# Fitting a nanobody to an IraD/Gp25-like protein

How can a binder cover a greasy patch ringed with charges? That is the problem posed by this site on an IraD/Gp25-like domain-containing protein from Actinomycetota. Valines, leucines and isoleucines from helix, strand and loop lie among arginines, a lysine and a glutamate, which are costly to bury without partners.

The target sequence: MAFQKSRKLYLVPSTFGDEYDPDFAPQPSSLEELPDIEPWLKRFVVNLLEIWIGQRAPQQLSRWCHRAIYQELVRKIGSISTLPRVRKIYRSQPIEGVEEVTVTLRFGDRIRSLVLRFEGVDKRWLCTELFLI

The starting nanobody: QVQLQESGGGSVQPGGSLTLSCAASGYTSSSSDMGWFRQAPGKENEGVAAIDDDDGETTYADSVKGRFTISRDNAKDTVYLRMNSLKPEDTAIYYCASLLWFDLSGDGVTYWGQGTQVTVSS

Each chain is numbered sequentially, without an antibody numbering scheme. All structures and binding changes here are computational predictions rather than experimental observations.

At the start, the binder's CDR3 covers the nonpolar patch with Leu100 and Trp101, while its Asp103 and Asp107 pair with target Lys42 and Arg43. Aspartates in CDR1 and CDR2 gather around target Arg85. Each mutant is compared with the baseline, the best design so far, and every substitution is in the binder.

## 1. Trp101Asn

What does Trp101Asn do in CDR3? It is predicted to diminish binding greatly. The tryptophan lies against target Lys42, Val45, Val86, Ile89 and Val103 and hydrogen-bonds to the Lys42 backbone. With asparagine, the model cannot place the binder reliably, probably because a small polar amide suits this oily surface poorly.

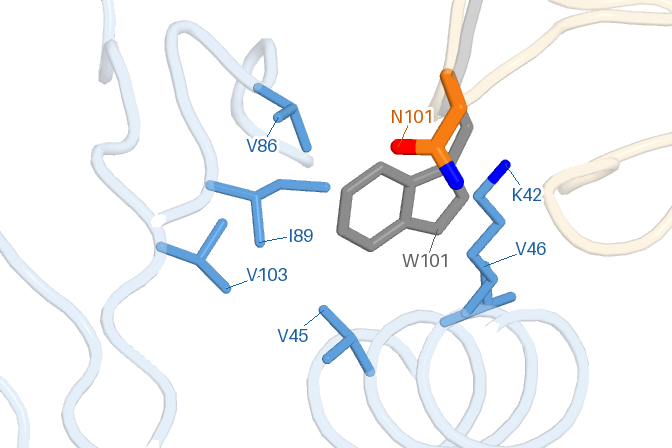
Trp101Asn laid onto the baseline pose near target Lys42, Val86 and Ile89, with the old side chain gray, the new one orange and target residues blue. Here and below, any dashes link polar atoms that lie close in one sampled model; the text goes by what most predictions agree on, which may be fewer bonds.

## 2. Leu100Val/Gly108His

How does the CDR3 pair Leu100Val/Gly108His fare? It is a far poorer predicted binder, with no dependable placement. Binder Leu100 nestles among target Val45, Val46, Leu49 and Val86, while binder Gly108 grazes Val46. Valine may fall short or histidine may crowd the helix, but this mutant cannot separate the two.

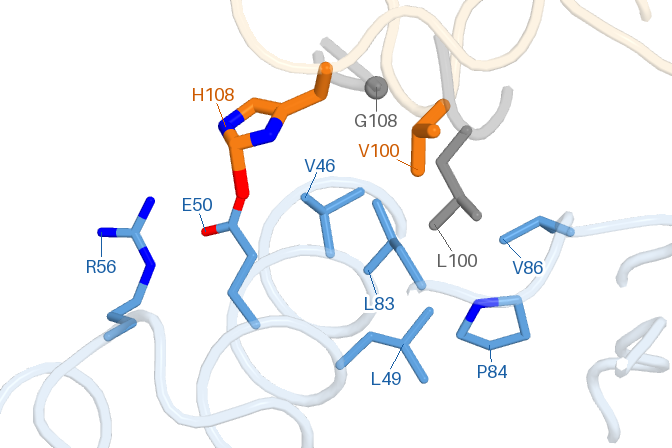
Leu100Val/Gly108His with target Val46, Leu49 and Val86.

## 3. Leu100Pro

What about Leu100Pro alone? Binding is predicted to be much worse, and the docking again becomes uncertain. Proline lacks leucine's reach toward target Val46 and Leu49. It also constrains the backbone and removes its NH, so the loop's shape may suffer too.

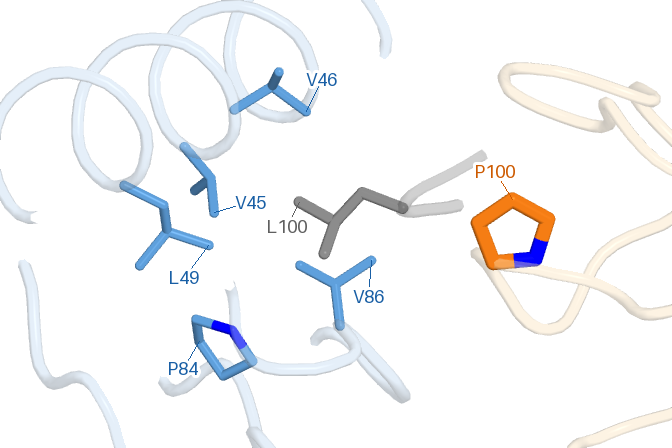
Leu100Pro beside target Val45, Val46, Leu49 and Val86.

## 4. Thr110Arg

What follows from Thr110Arg, farther along CDR3? It is predicted to impair binding. Threonine rests on target Val46 and Leu83. Arginine keeps Leu83, forms a salt bridge with Glu50 and hydrogen-bonds to Gln55, but it leaves Val46, and binder Tyr111 stops leaning on Gln55 and Leu83. The new polar bonds apparently do not repay the cost of accommodating a long, charged chain.

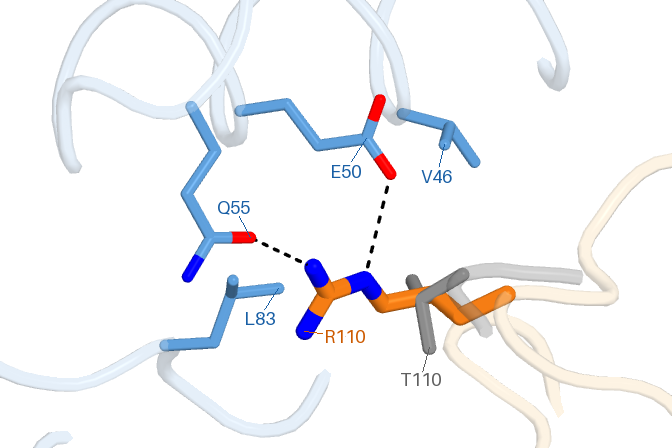
Thr110Arg among target Val46, Glu50, Gln55 and Leu83.

## 5. Ser31Tyr

How does CDR1 respond to Ser31Tyr? By the model, this mutant is far less likely to bind. The serine only brushes target Arg85, yet tyrosine leaves no trustworthy complex. Losing so faint a contact explains little, though the ring may be too bulky.

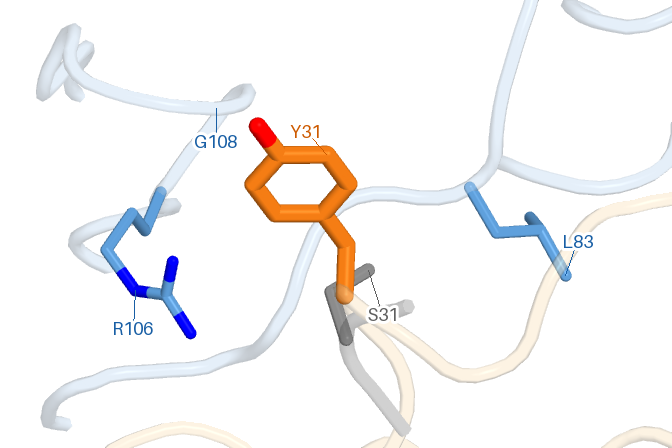
Ser31Tyr near target Leu83, Arg106 and Gly108.

## 6. Trp101Glu

What happens with Trp101Glu? It is predicted to impair binding severely, and no convincing arrangement emerges. Target Lys42 might seem a partner for glutamate, but the tryptophan's other neighbors are valines and an isoleucine. Burying a carboxylate among them would probably be expensive.

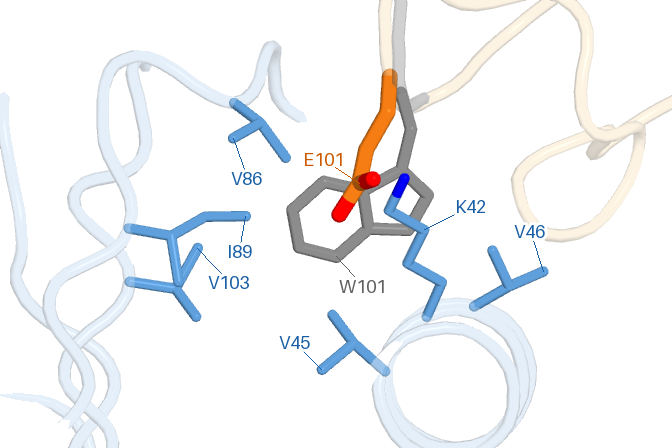
Trp101Glu laid onto the baseline pose near target Lys42, Val45, Val86 and Ile89.

## 7. Tyr111His

Does Tyr111His, at the end of CDR3, change anything? Predicted binding stays about the same. Tyrosine hydrogen-bonds to target Gln55 and lies against Gln55 and Leu83, whereas histidine only skims them. These contacts seem to contribute little, and the baseline keeps tyrosine.

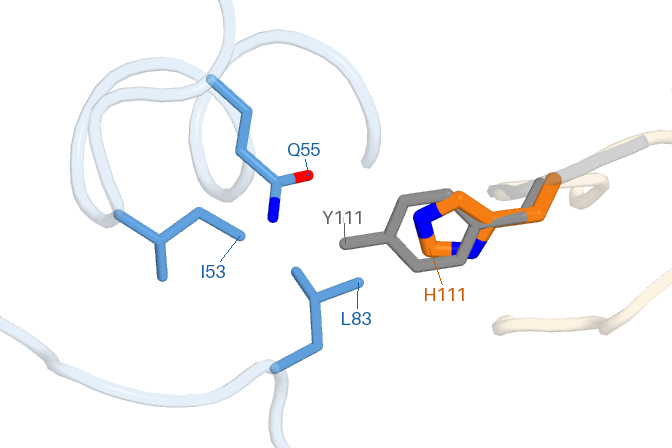
Tyr111His beside target Ile53, Gln55 and Leu83.

## 8. Trp101Ile

Where does Trp101Ile lead? It is predicted to boost binding and becomes the baseline. Isoleucine still meets target Lys42 and Val86, but gives up Val45, Ile89, Val103 and the tryptophan's hydrogen bond.

Its neighbors adjust. Binder Leu100 trades side-chain contact with target Val45 and Val86 for Leu83 and gains a backbone-to-backbone hydrogen bond with Val86. Binder Thr110 leaves target Val46 and hydrogen-bonds to Glu50. A compact nonpolar residue plausibly lets the loop settle against the target's strand while keeping the patch covered.

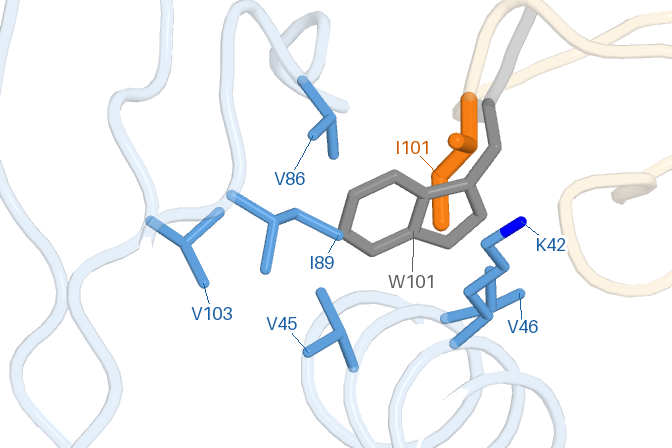
Trp101Ile with target Lys42, Val46 and Val86.

## 9. Asp53Ala

What is the effect of Asp53Ala in CDR2? The model sees essentially no change in binding. In the current baseline, the aspartate forms a salt bridge with target Arg85, which alanine hardly reaches. Other nearby binder aspartates may make this bridge dispensable. Asp53 stays.

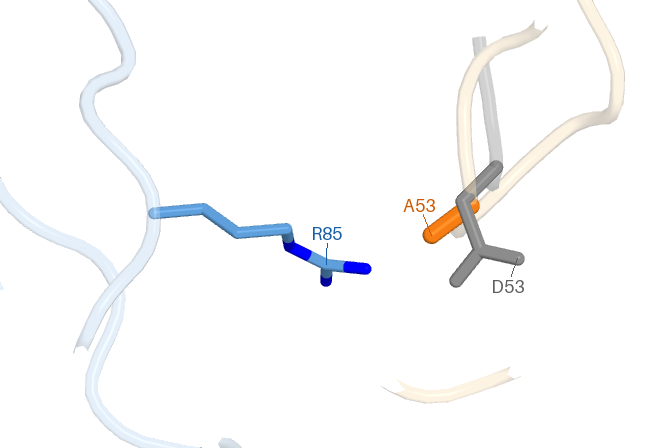
Asp53Ala next to target Arg85.

## 10. Gly108Pro/Tyr111Asn

How does Gly108Pro/Tyr111Asn compare? The pair is predicted to bind far worse, with its position on the target unresolved. The glycine passes lightly over target Arg43 and Val46, and the tyrosine hydrogen-bonds to Gln55. Since histidine is tolerated at 111, the rigid proline is the likelier cause, though neither substitution is tested alone.

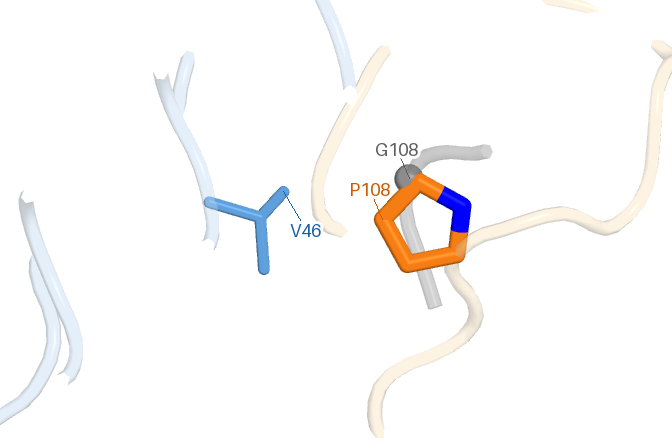
The Gly108Pro substitution beside target Val46.

## 11. Glu57Ser

And Glu57Ser in CDR2? This mutant is a better predicted binder, so the serine is carried forward. Neither side chain makes a lasting contact with the target, leaving the gain unexplained by the interface. Removing a charge from an acidic loop might help indirectly.

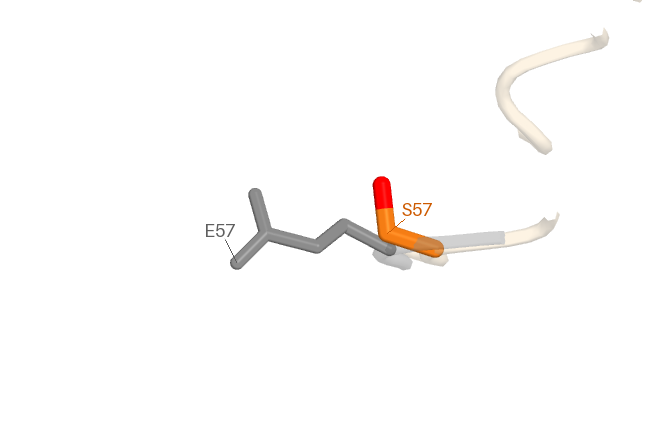
Glu57Ser, with no target residue close enough to be drawn.

## 12. Ile101Trp

With Ser57 in place, what does the reversal Ile101Trp do? It is predicted to diminish binding sharply. Tryptophan recovers its broad footprint, including target Val45, Ile89 and Val103. But binder Leu100 loses its backbone bond to target Val86, and binder Thr110 loses its bond to Glu50. This supports the inference that the seating of the whole loop matters more than one side chain's reach.

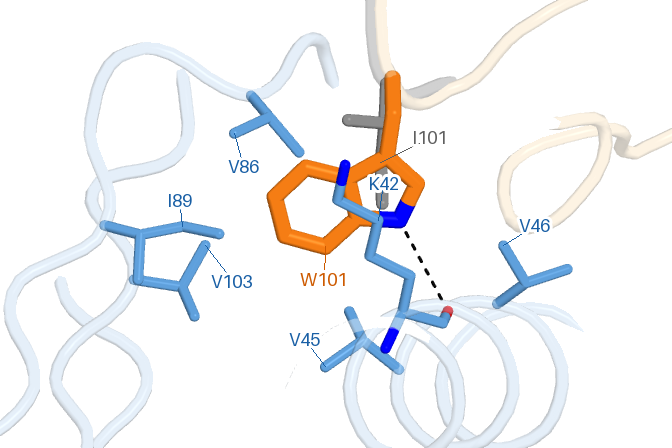
Ile101Trp among target Lys42, Val45, Val86, Ile89 and Val103.

## 13. Ser105Arg

What comes of Ser105Arg in CDR3? The mutant is less likely to bind, by the model. Serine sits at the fringe of target Lys42, so arginine brings two positive charges close together. Repulsion is a reasonable explanation, and binder Thr110 also loses its hydrogen bond to target Glu50.

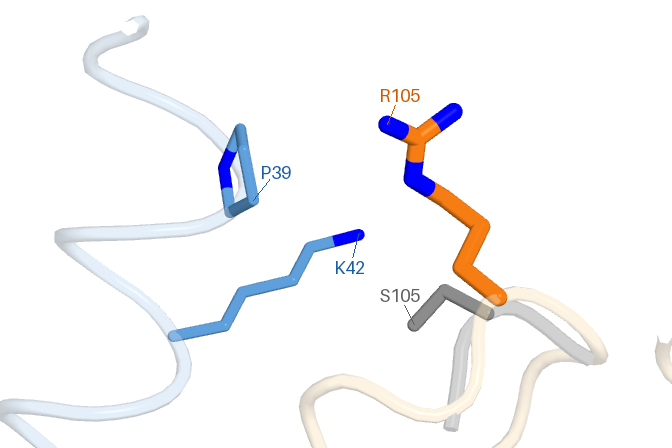
Ser105Arg near target Pro39 and Lys42.

## 14. Gly108Ile

How does Gly108Ile do by itself? It is a much poorer predicted binder and finds no reliable fit. Glycine lies just off target Arg43 and Val46, and every mutant replacing it has fared badly. This single substitution suggests that the loop needs either glycine's tiny size or its backbone freedom.

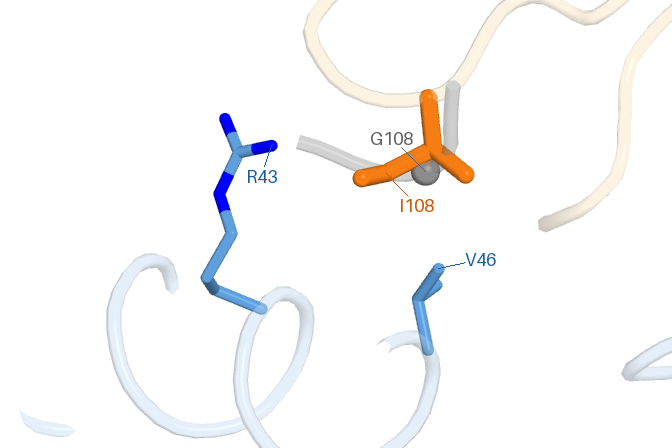
Gly108Ile beside target Arg43 and Val46.

## 15. Leu100Met/Thr110His

What does Leu100Met/Thr110His bring? The pair is predicted to improve binding, and both enter the baseline. Methionine keeps leucine's contacts with target Val46 and Leu49 and the backbone bond to Val86, while releasing Leu83. Histidine replaces threonine's hydrogen bond to target Glu50 with one to Gln55 and rests against Glu50. A flexible nonpolar chain and a modest polar ring seem to match their surroundings, but neither can be credited alone.

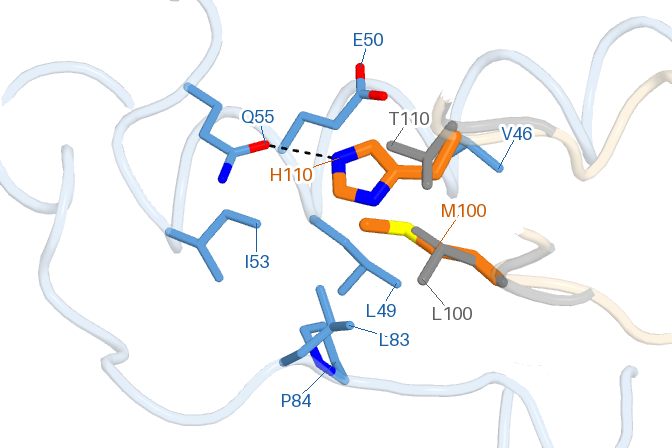
Leu100Met/Thr110His with target Val46, Leu49, Glu50 and Gln55.

## 16. Ser105Trp/His110Tyr

What happens under Ser105Trp/His110Tyr? The mutant is predicted to bind much worse. Tryptophan presses against target Lys42 and Arg43, where serine only grazed Lys42. Tyrosine abandons Glu50 and Gln55 for target Ile53, Leu83 and Pro84, hydrogen-bonding to the Pro84 backbone.

The binder shifts. Its Asp107 loses contact with target Pro39 and Lys42 and exchanges a backbone hydrogen bond to Arg43 for a salt bridge, while its Asp54 pairs with target Arg87. Either ring, or both, may push it into a less favorable position despite the new contacts.

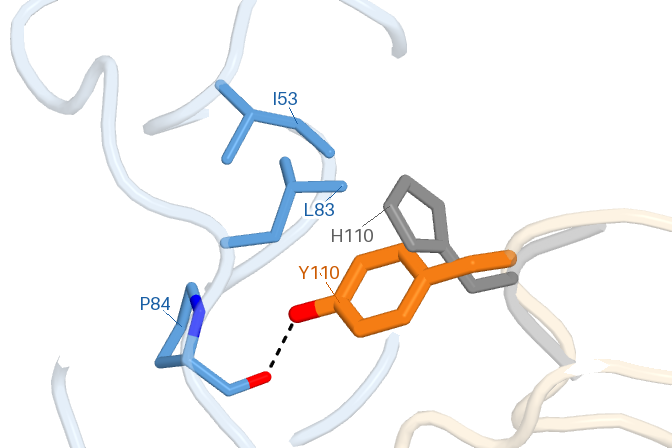
His110Tyr with target Ile53, Leu83 and Pro84, the old binder laid onto the new pose.

## 17. Asp33Trp

How does Asp33Trp in CDR1 turn out? Predicted binding is about level with the baseline, which keeps aspartate. The salt bridge to target Arg85 gives way to a ring lying against Arg85 and Val86. The backbone of binder Ser32 gains a hydrogen bond to Arg85, but binder Arg72 comes near that same positive charge. Gains and losses may simply cancel.

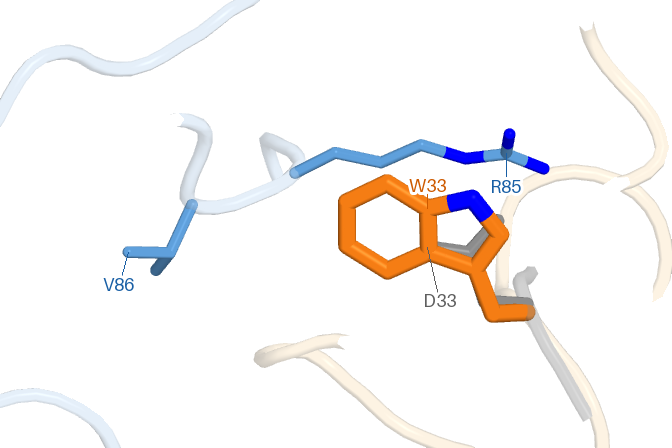
Asp33Trp beside target Arg85 and Val86.

## What the target asks of a binder

The best design carries Glu57Ser/Leu100Met/Trp101Ile/Thr110His. It is predicted to bind far better than the starting nanobody, with a confidently modelled interface.

Its sequence: QVQLQESGGGSVQPGGSLTLSCAASGYTSSSSDMGWFRQAPGKENEGVAAIDDDDGSTTYADSVKGRFTISRDNAKDTVYLRMNSLKPEDTAIYYCASLMIFDLSGDGVHYWGQGTQVTVSS

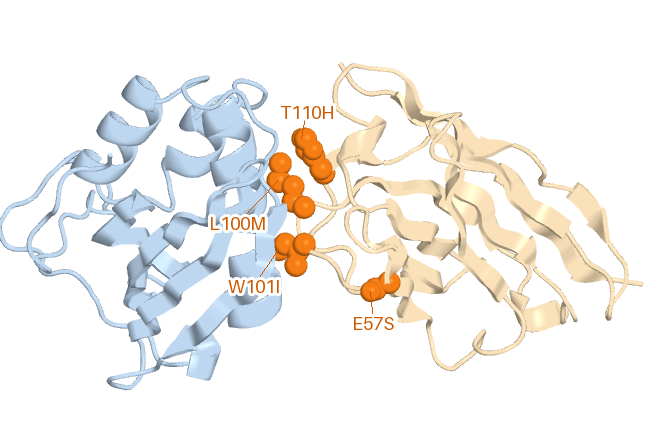
The final complex, with the target pale blue, the binder pale orange and side chains that differ from the start as orange spheres.

The predictions favor a nonpolar center in CDR3. Binder position 100 suits leucine or methionine, reaching target Val46 and Leu49 while its backbone bonds to Val86. Position 101 does best with compact isoleucine against target Lys42, Val46 and Val86. Glycine is favored at 108, and histidine at 110, alongside Met100, fits target Glu50 and Gln55.

Around that center, the favored design meets positive charges with acids. Binder Asp103 and Asp107, never varied here, face target Lys42 and Arg43. Binder Asp33, Asp53 and Asp54 surround target Arg85, with Asp54 also reaching Arg106, although Asp33 or Asp53 can be replaced singly at little predicted cost. Away from the contacts, serine is preferred to glutamate at 57.

The predictions disfavor asparagine, glutamate or a return to tryptophan at 101, proline at 100, tyrosine at 31, arginine at 105 or 110, added bulk at 108, and large rings at 105 and 110 together. Above all, they favor side chains that let CDR3 sit well, even when a larger one would touch more of the target.